Target, an XRE family transcriptional regulator from Corynebacterium: MTVNEKRGGDSVSYAVKVKREQMNELRRLTRKNETEMAKTIGVSRGTYRRAMEGENVSAAFIAGASLGFQVPFDSLFYTVETATKQAA

Starting binder, an 82-residue minibinder: MSSAEELYEDFVKKQKNNMKKFLKEIKNYGGVDEKDLKKAIKKKNKRLAKDLFEELVKEGEVSSEEAEELIEKAFEELEKMD

In silico complex, binder last:
């Protein structure tokens, strides 16, 4: 999921990514494999793997994980600033 | 005092608290679209309610008829969380 936010004279875009180490620890604590993790979150196994590899995650992924595992947002996710203005 | 009613009340209370905390926390992050998240949260909460009561039917803890009533009740209550 990417959200645009204005700061000063430039547009700043954000993306949400998974904290890989924390997600792996949650998987170990719940004794789940990747397919079971994806099912609890409500996404495909492929979507789960891409998220673990650093791909931006959707609102559905975020809500699915936070509510499915009953954990705070910042326990599994972080935001990053991305460039939305190209050199023009 | 129905054990199913207690489970329903506990589930709804827990999910209301989780949603409230999640939405409050999310406002602190500029990279998250609150409108999209609210929609995703409602959808996930409804799935969780359905999963809970269907499992209770499978385990013999509630009848299918009672589960359908509590699922519908949960959907209505959790949708009011806007």

The site centers on the target's helical residues A59, I62, A63, S66, L67 and F73, a largely hydrophobic surface bordered by T40, D74 and the strand residues Y14 and T79. The binder meets it with two helices and the loop between them. All structures and binding effects here are model predictions, not experimental findings.

## Variant 1: G30P

G30, in the binder's loop, only grazes target Y14. Adding G30P should make predicted binding tighter, and this becomes the current lead. The proline rests against Y14, while binder D33 reaches target M1 and binder L37 takes up the target A63 contact that binder F22 loses. Proline plausibly helps by stiffening the loop and offering a nonpolar ring to the tyrosine.

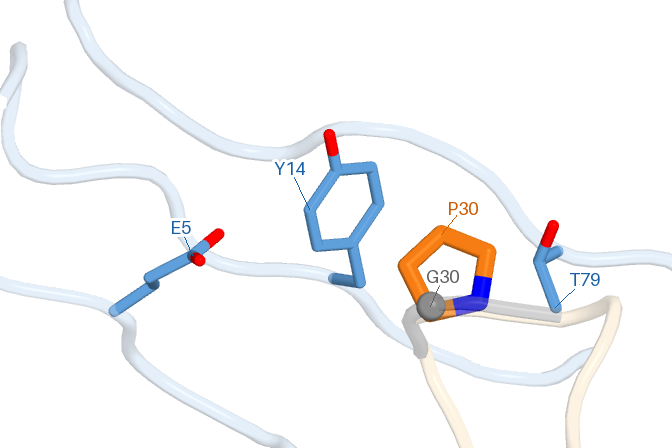
G30P near target E5, Y14 and T79, with the old side chain gray, the new one orange and target residues blue. Dashes in these pictures mark polar contacts in a single prediction; only those that persist from model to model count as bonds in the text.

## Variant 2: V32I, L37E, A40H

Binder loop residue V32 touches target M1 and F73. In the second helix, L37 covers target A59, I62 and A63, and A40 meets A59. The three substitutions probably make no difference to predicted binding, so the lead stays. I32 keeps only F73, E37 gives up A63, H40 adds A60, and binder D33 leaves M1. The set may be tolerated, or gains may offset losses.

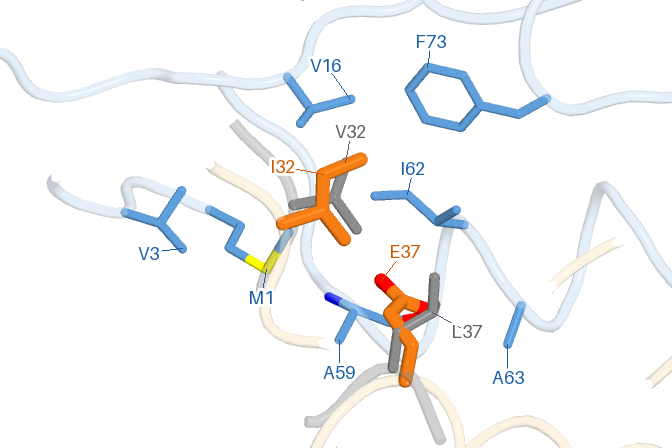
L37E and V32I with target M1, V3, V16, A59, I62, A63 and F73.

## Variant 3: D33F, A40I, K44R

Binder D33 touches target M1, and A40 touches A59. K44, in the second helix, lies along target G64 and L67 and hydrogen-bonds to the backbone of target T40. Carrying these substitutions, the modelled complex appears less stable than the current lead's. F33 finds no lasting partner, I40 shifts to A60, and R44 keeps the packing without the hydrogen bond. Binder P30 also leaves Y14, so the cost has several possible sources.

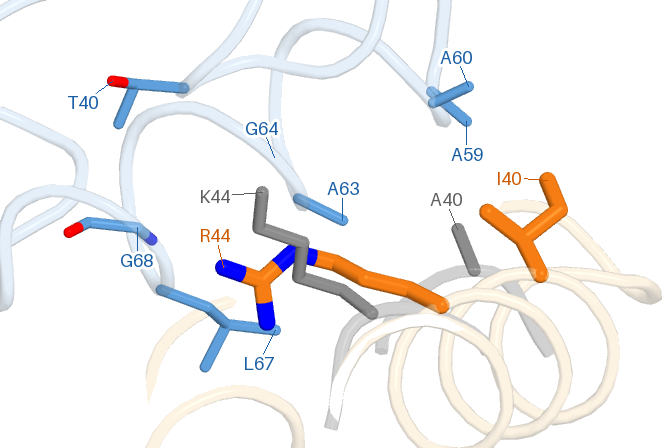
K44R and A40I with target T40, A59, A60, A63, G64, L67 and G68.

## Variant 4: Y29W

Binder Y29, in the loop, lies against target F73 and T79. The calculations indicate that Y29W disfavors complex formation. Tryptophan spreads further, reaching target D74, F77 and Y78, but binder E25 loses its packing against P72 and F73 and its hydrogen bond to the F73 backbone. The larger ring seems to gain its contacts at a neighbor's expense.

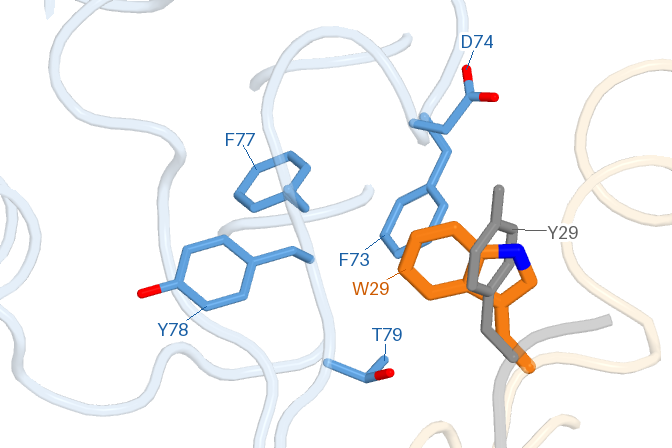
Y29W with target F73, D74, F77, Y78 and T79.

## Variant 5: K44Q

Binder K44 still spans target G64 and L67 to reach the T40 backbone. With K44Q present, the binder's hold is predicted to loosen. Glutamine retains only G64, probably because it is too short to provide both the nonpolar contact and the hydrogen bond.

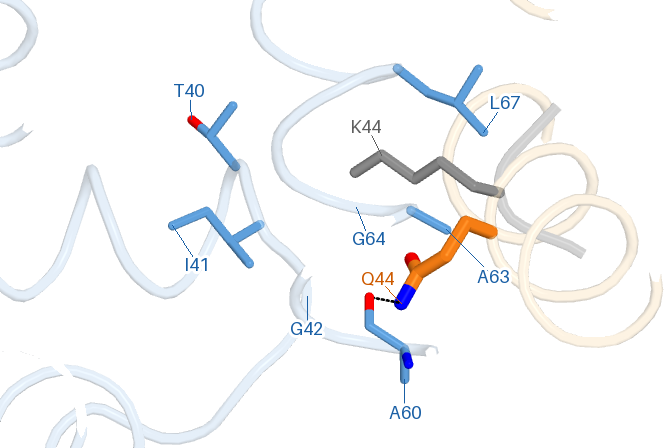
K44Q with target T40, I41, G42, A60, A63, G64 and L67.

## Variant 6: P30G, D33S, A40R

Binder P30, D33 and A40 contact target Y14, M1 and A59, respectively. One would expect this variant to bind far more weakly than the current lead. It cannot be placed reliably on the target, so there are no new contacts to read. A looser loop or a bulky charge beside A59 could each contribute.

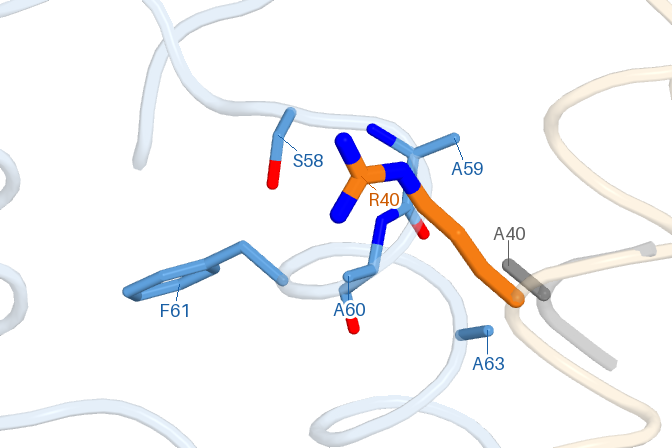
A40R, laid onto the earlier design's pose, with target S58, A59, A60, F61 and A63.

## Variant 7: N18D

N18, in the binder's first helix, has no persistent partner on the target. Adding N18D should tighten predicted binding, and it joins G30P in the current lead. The aspartate only brushes target L67, and binder Y29 loses T79, so the contacts do not explain the gain.

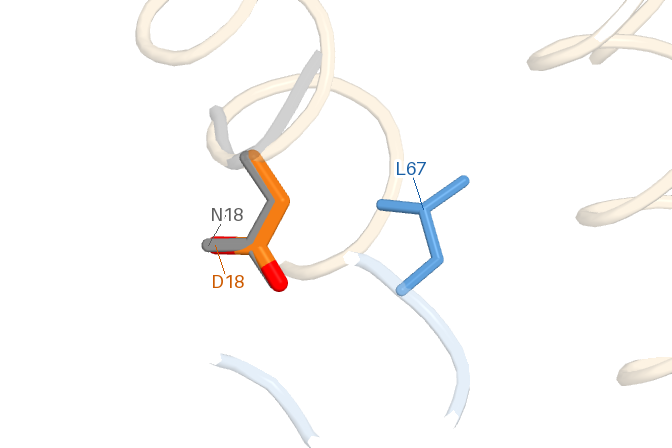
N18D with target L67.

## Variant 8: G31A

Binder loop residue G31 skims target M1, V3, Y14, V16 and T79. G31A probably impairs binding in the model, although the new methyl group settles against Y14 and T79. The loop may need a backbone conformation or a close approach that glycine allows more easily.

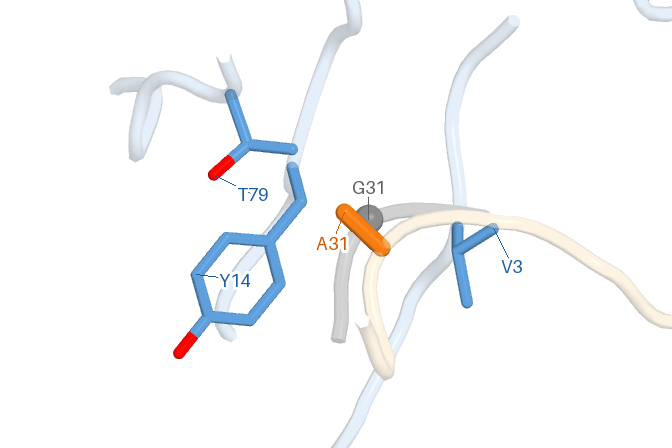
G31A with target V3, Y14 and T79.

## Variant 9: I26T

Binder I26, in the first helix, leans on target F73. Carrying I26T, the modelled complex appears about as stable as before, and the lead is unchanged. Threonine keeps the contact, and binder Y29 regains T79. A smaller branched side chain with a methyl group seems sufficient here.

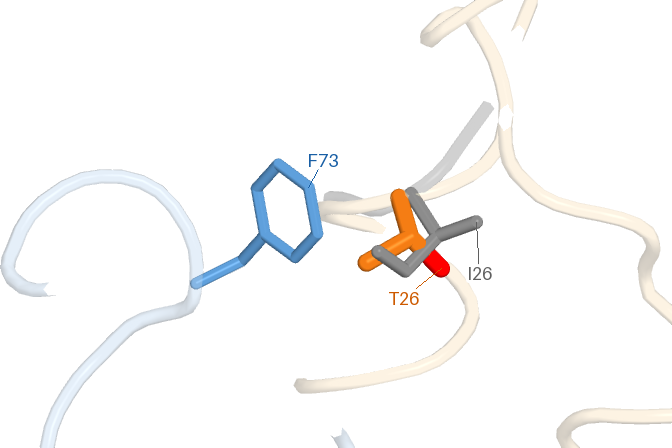
I26T with target F73.

## Variant 10: E25Y

Binder E25, in the first helix, lies against target P72 and F73 and hydrogen-bonds to the backbone of F73 and D74, despite D74's nearby negative charge. The calculations indicate that E25Y strongly disfavors complex formation. Tyrosine contacts F73 and D74 and hydrogen-bonds to D74, but the backbone bonds and P72 contact vanish, and binder L37 leaves A63. The carboxylate's grip on the backbone is probably worth more than relief from the repulsion.

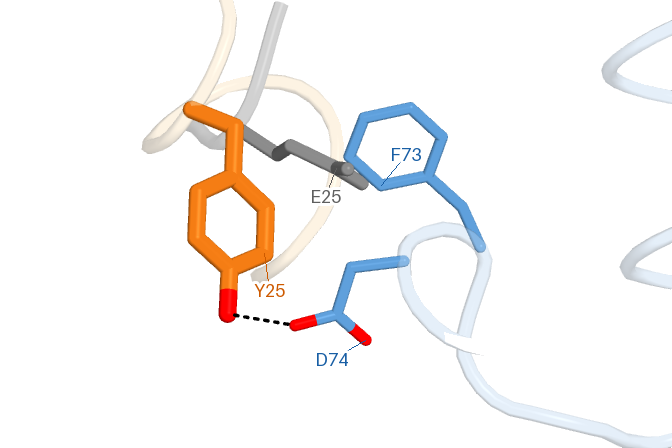
E25Y, with the old binder laid onto the new pose, beside target F73 and D74.

## Variant 11: E25V, D36E, I41P

Binder E25 holds the target backbone at F73 and D74. In the second helix, binder D36 grazes target M1 and A59, and binder I41 meets L67. With all three substitutions present, the hold is predicted to loosen greatly, and no dependable pose emerges. Valine cannot make glutamate's hydrogen bonds and proline tends to break helices, but neither effect is isolated.

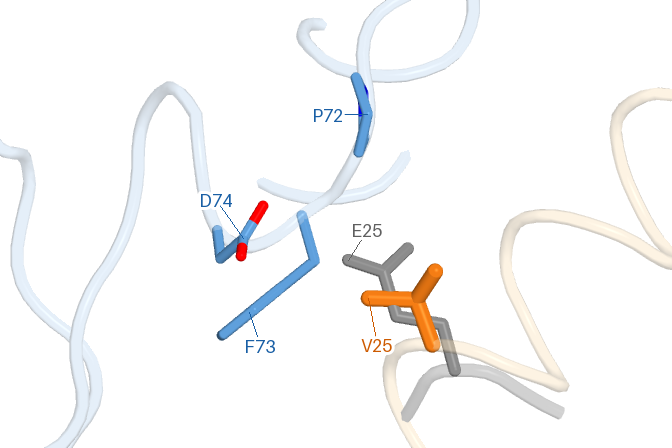
E25V, laid onto the earlier design's pose, with target P72, F73 and D74.

## Variant 12: Y29L, A40V, N45G

Binder Y29 now rests on target F73, A40 meets A59, and N45, in the second helix, brushes L67. One would expect this variant to bind far more weakly, and its placement is uncertain. Losing the aromatic ring may matter, as may introducing valine and glycine, both poor helix formers.

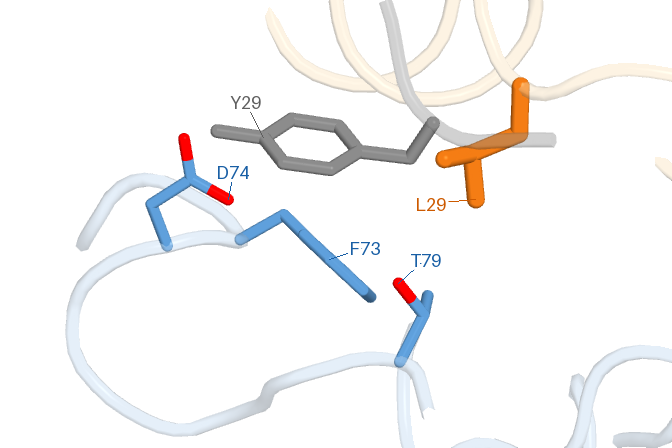
Y29L with target F73, D74 and T79.

## Variant 13: L37F

Binder L37 covers target A59, I62 and A63. Adding L37F should leave predicted binding about the same, and the lead keeps leucine. Phenylalanine retains I62 and A63. Binder F22 trades target I62 and F73 for L67, binder D18 gains a hydrogen bond to Q70, and binder E25 loses its bond to D74. The interface seems to absorb the ring by rearranging.

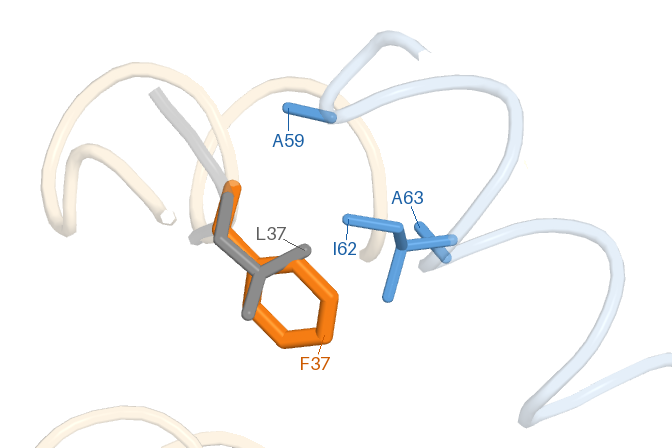
L37F with target A59, I62 and A63.

## Variant 14: Y29V

Here binder Y29, which rests on target F73, changes alone. Y29V probably impairs binding in the model. Valine still touches F73, but presumably offers a poorer surface than an aromatic ring. Given the tryptophan result, position 29 seems sensitive to size in both directions.

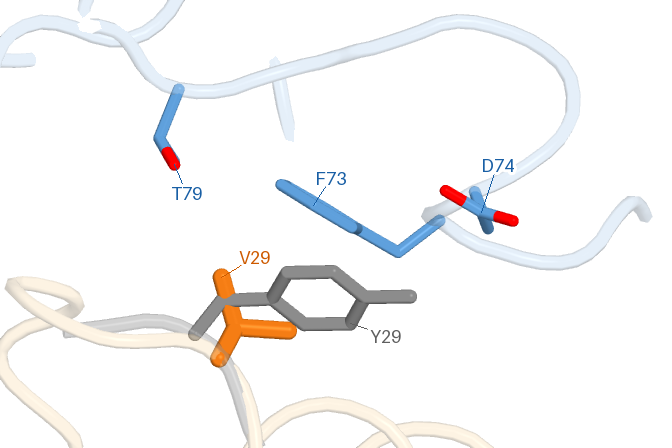
Y29V with target F73, D74 and T79.

## Variant 15: P30G

This substitution removes the binder proline lying against target Y14. Carrying P30G, the modelled complex appears far less stable than the current lead's. Glycine merely skims Y14, V16 and T79, and binder L37 loses A63. This mirrors the first variant and suggests that proline helps seat the neighboring helix too.

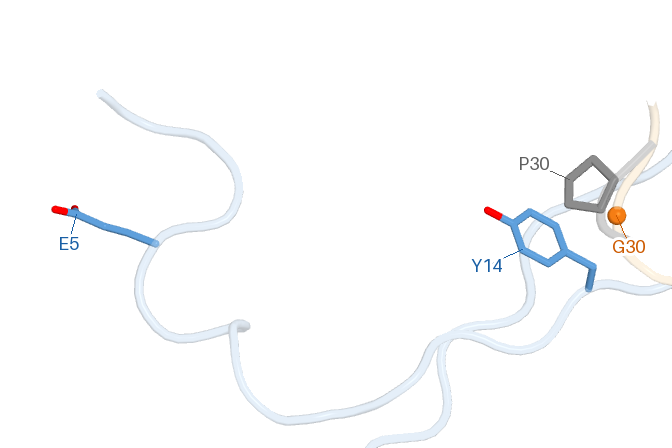
P30G with target E5 and Y14.

## Variant 16: K21R, F22L, K44Y

In the binder's first helix, K21 has no lasting target contact, and F22 touches target I62, S66 and F73. Binder K44 bridges G64, L67 and the T40 backbone. The calculations indicate that these substitutions together favor complex formation, and all are carried forward. R21 hydrogen-bonds to the target V71 backbone, L22 sits against S66 and L67, and Y44 preserves lysine's contacts while adding G68. Binder E25 loses its F73 packing and D74 bond, but also the nearby like charge. Tyrosine's ring may suit the flat, glycine-rich surface, though no single substitution can take the credit.

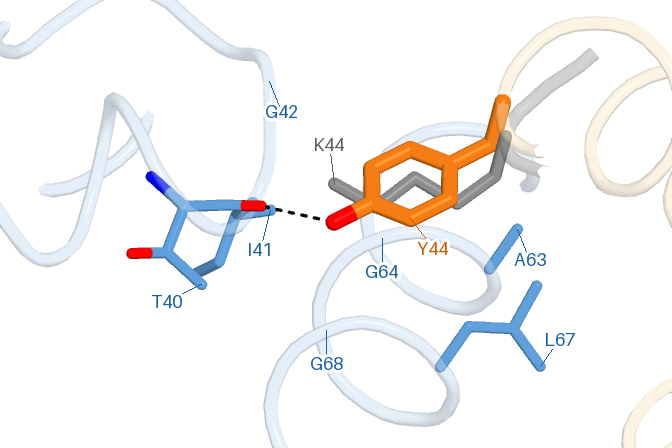
K44Y with target T40, I41, G42, A63, G64, L67 and G68.

## The resulting design

The best design combines N18D, K21R, F22L, G30P and K44Y, and is predicted to bind far better than the starting binder, with a confidently modelled interface.

Final sequence: MSSAEELYEDFVKKQKNDMKRLLKEIKNYPGVDEKDLKKAIKKYNKRLAKDLFEELVKEGEVSSEEAEELIEKAFEELEKMD

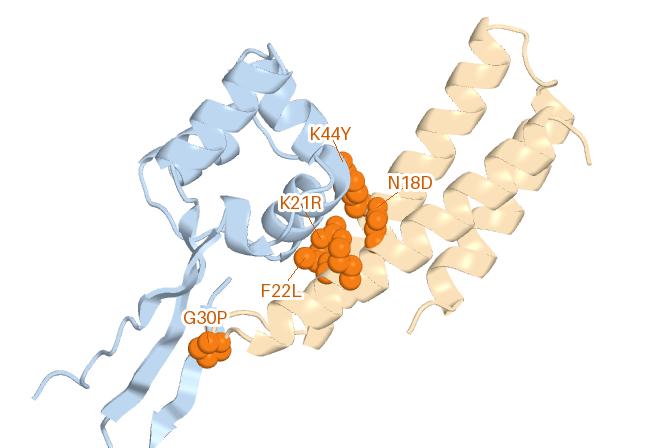
The whole final complex, with the target pale blue, the binder pale orange and side chains that differ from the start as orange spheres.

## What this target wants

The predictions favor nonpolar cover for target I62, A63, L67 and F73, supplied by binder L22, I26, Y29, V32, L37 and I41, with some latitude at 26 and 37. In the loop they favor proline at 30 against target Y14, glycine at 31, and tyrosine at 29, which in the final model also hydrogen-bonds to target D74.

Around that core, they favor side chains that reach the target's backbone: glutamate at 25 for F73, and a long donor at 44, such as tyrosine or lysine, that covers L67 and bonds to T40. Arginine at 21 adds a bond to V71, though it was only tried in combination, and aspartate at 18 is favored for unclear reasons.

The predictions argue against glycine at 30, alanine at 31, tryptophan or valine at 29, tyrosine at 25 and glutamine at 44. Extra contacts alone are a poor guide, especially when they displace a backbone hydrogen bond.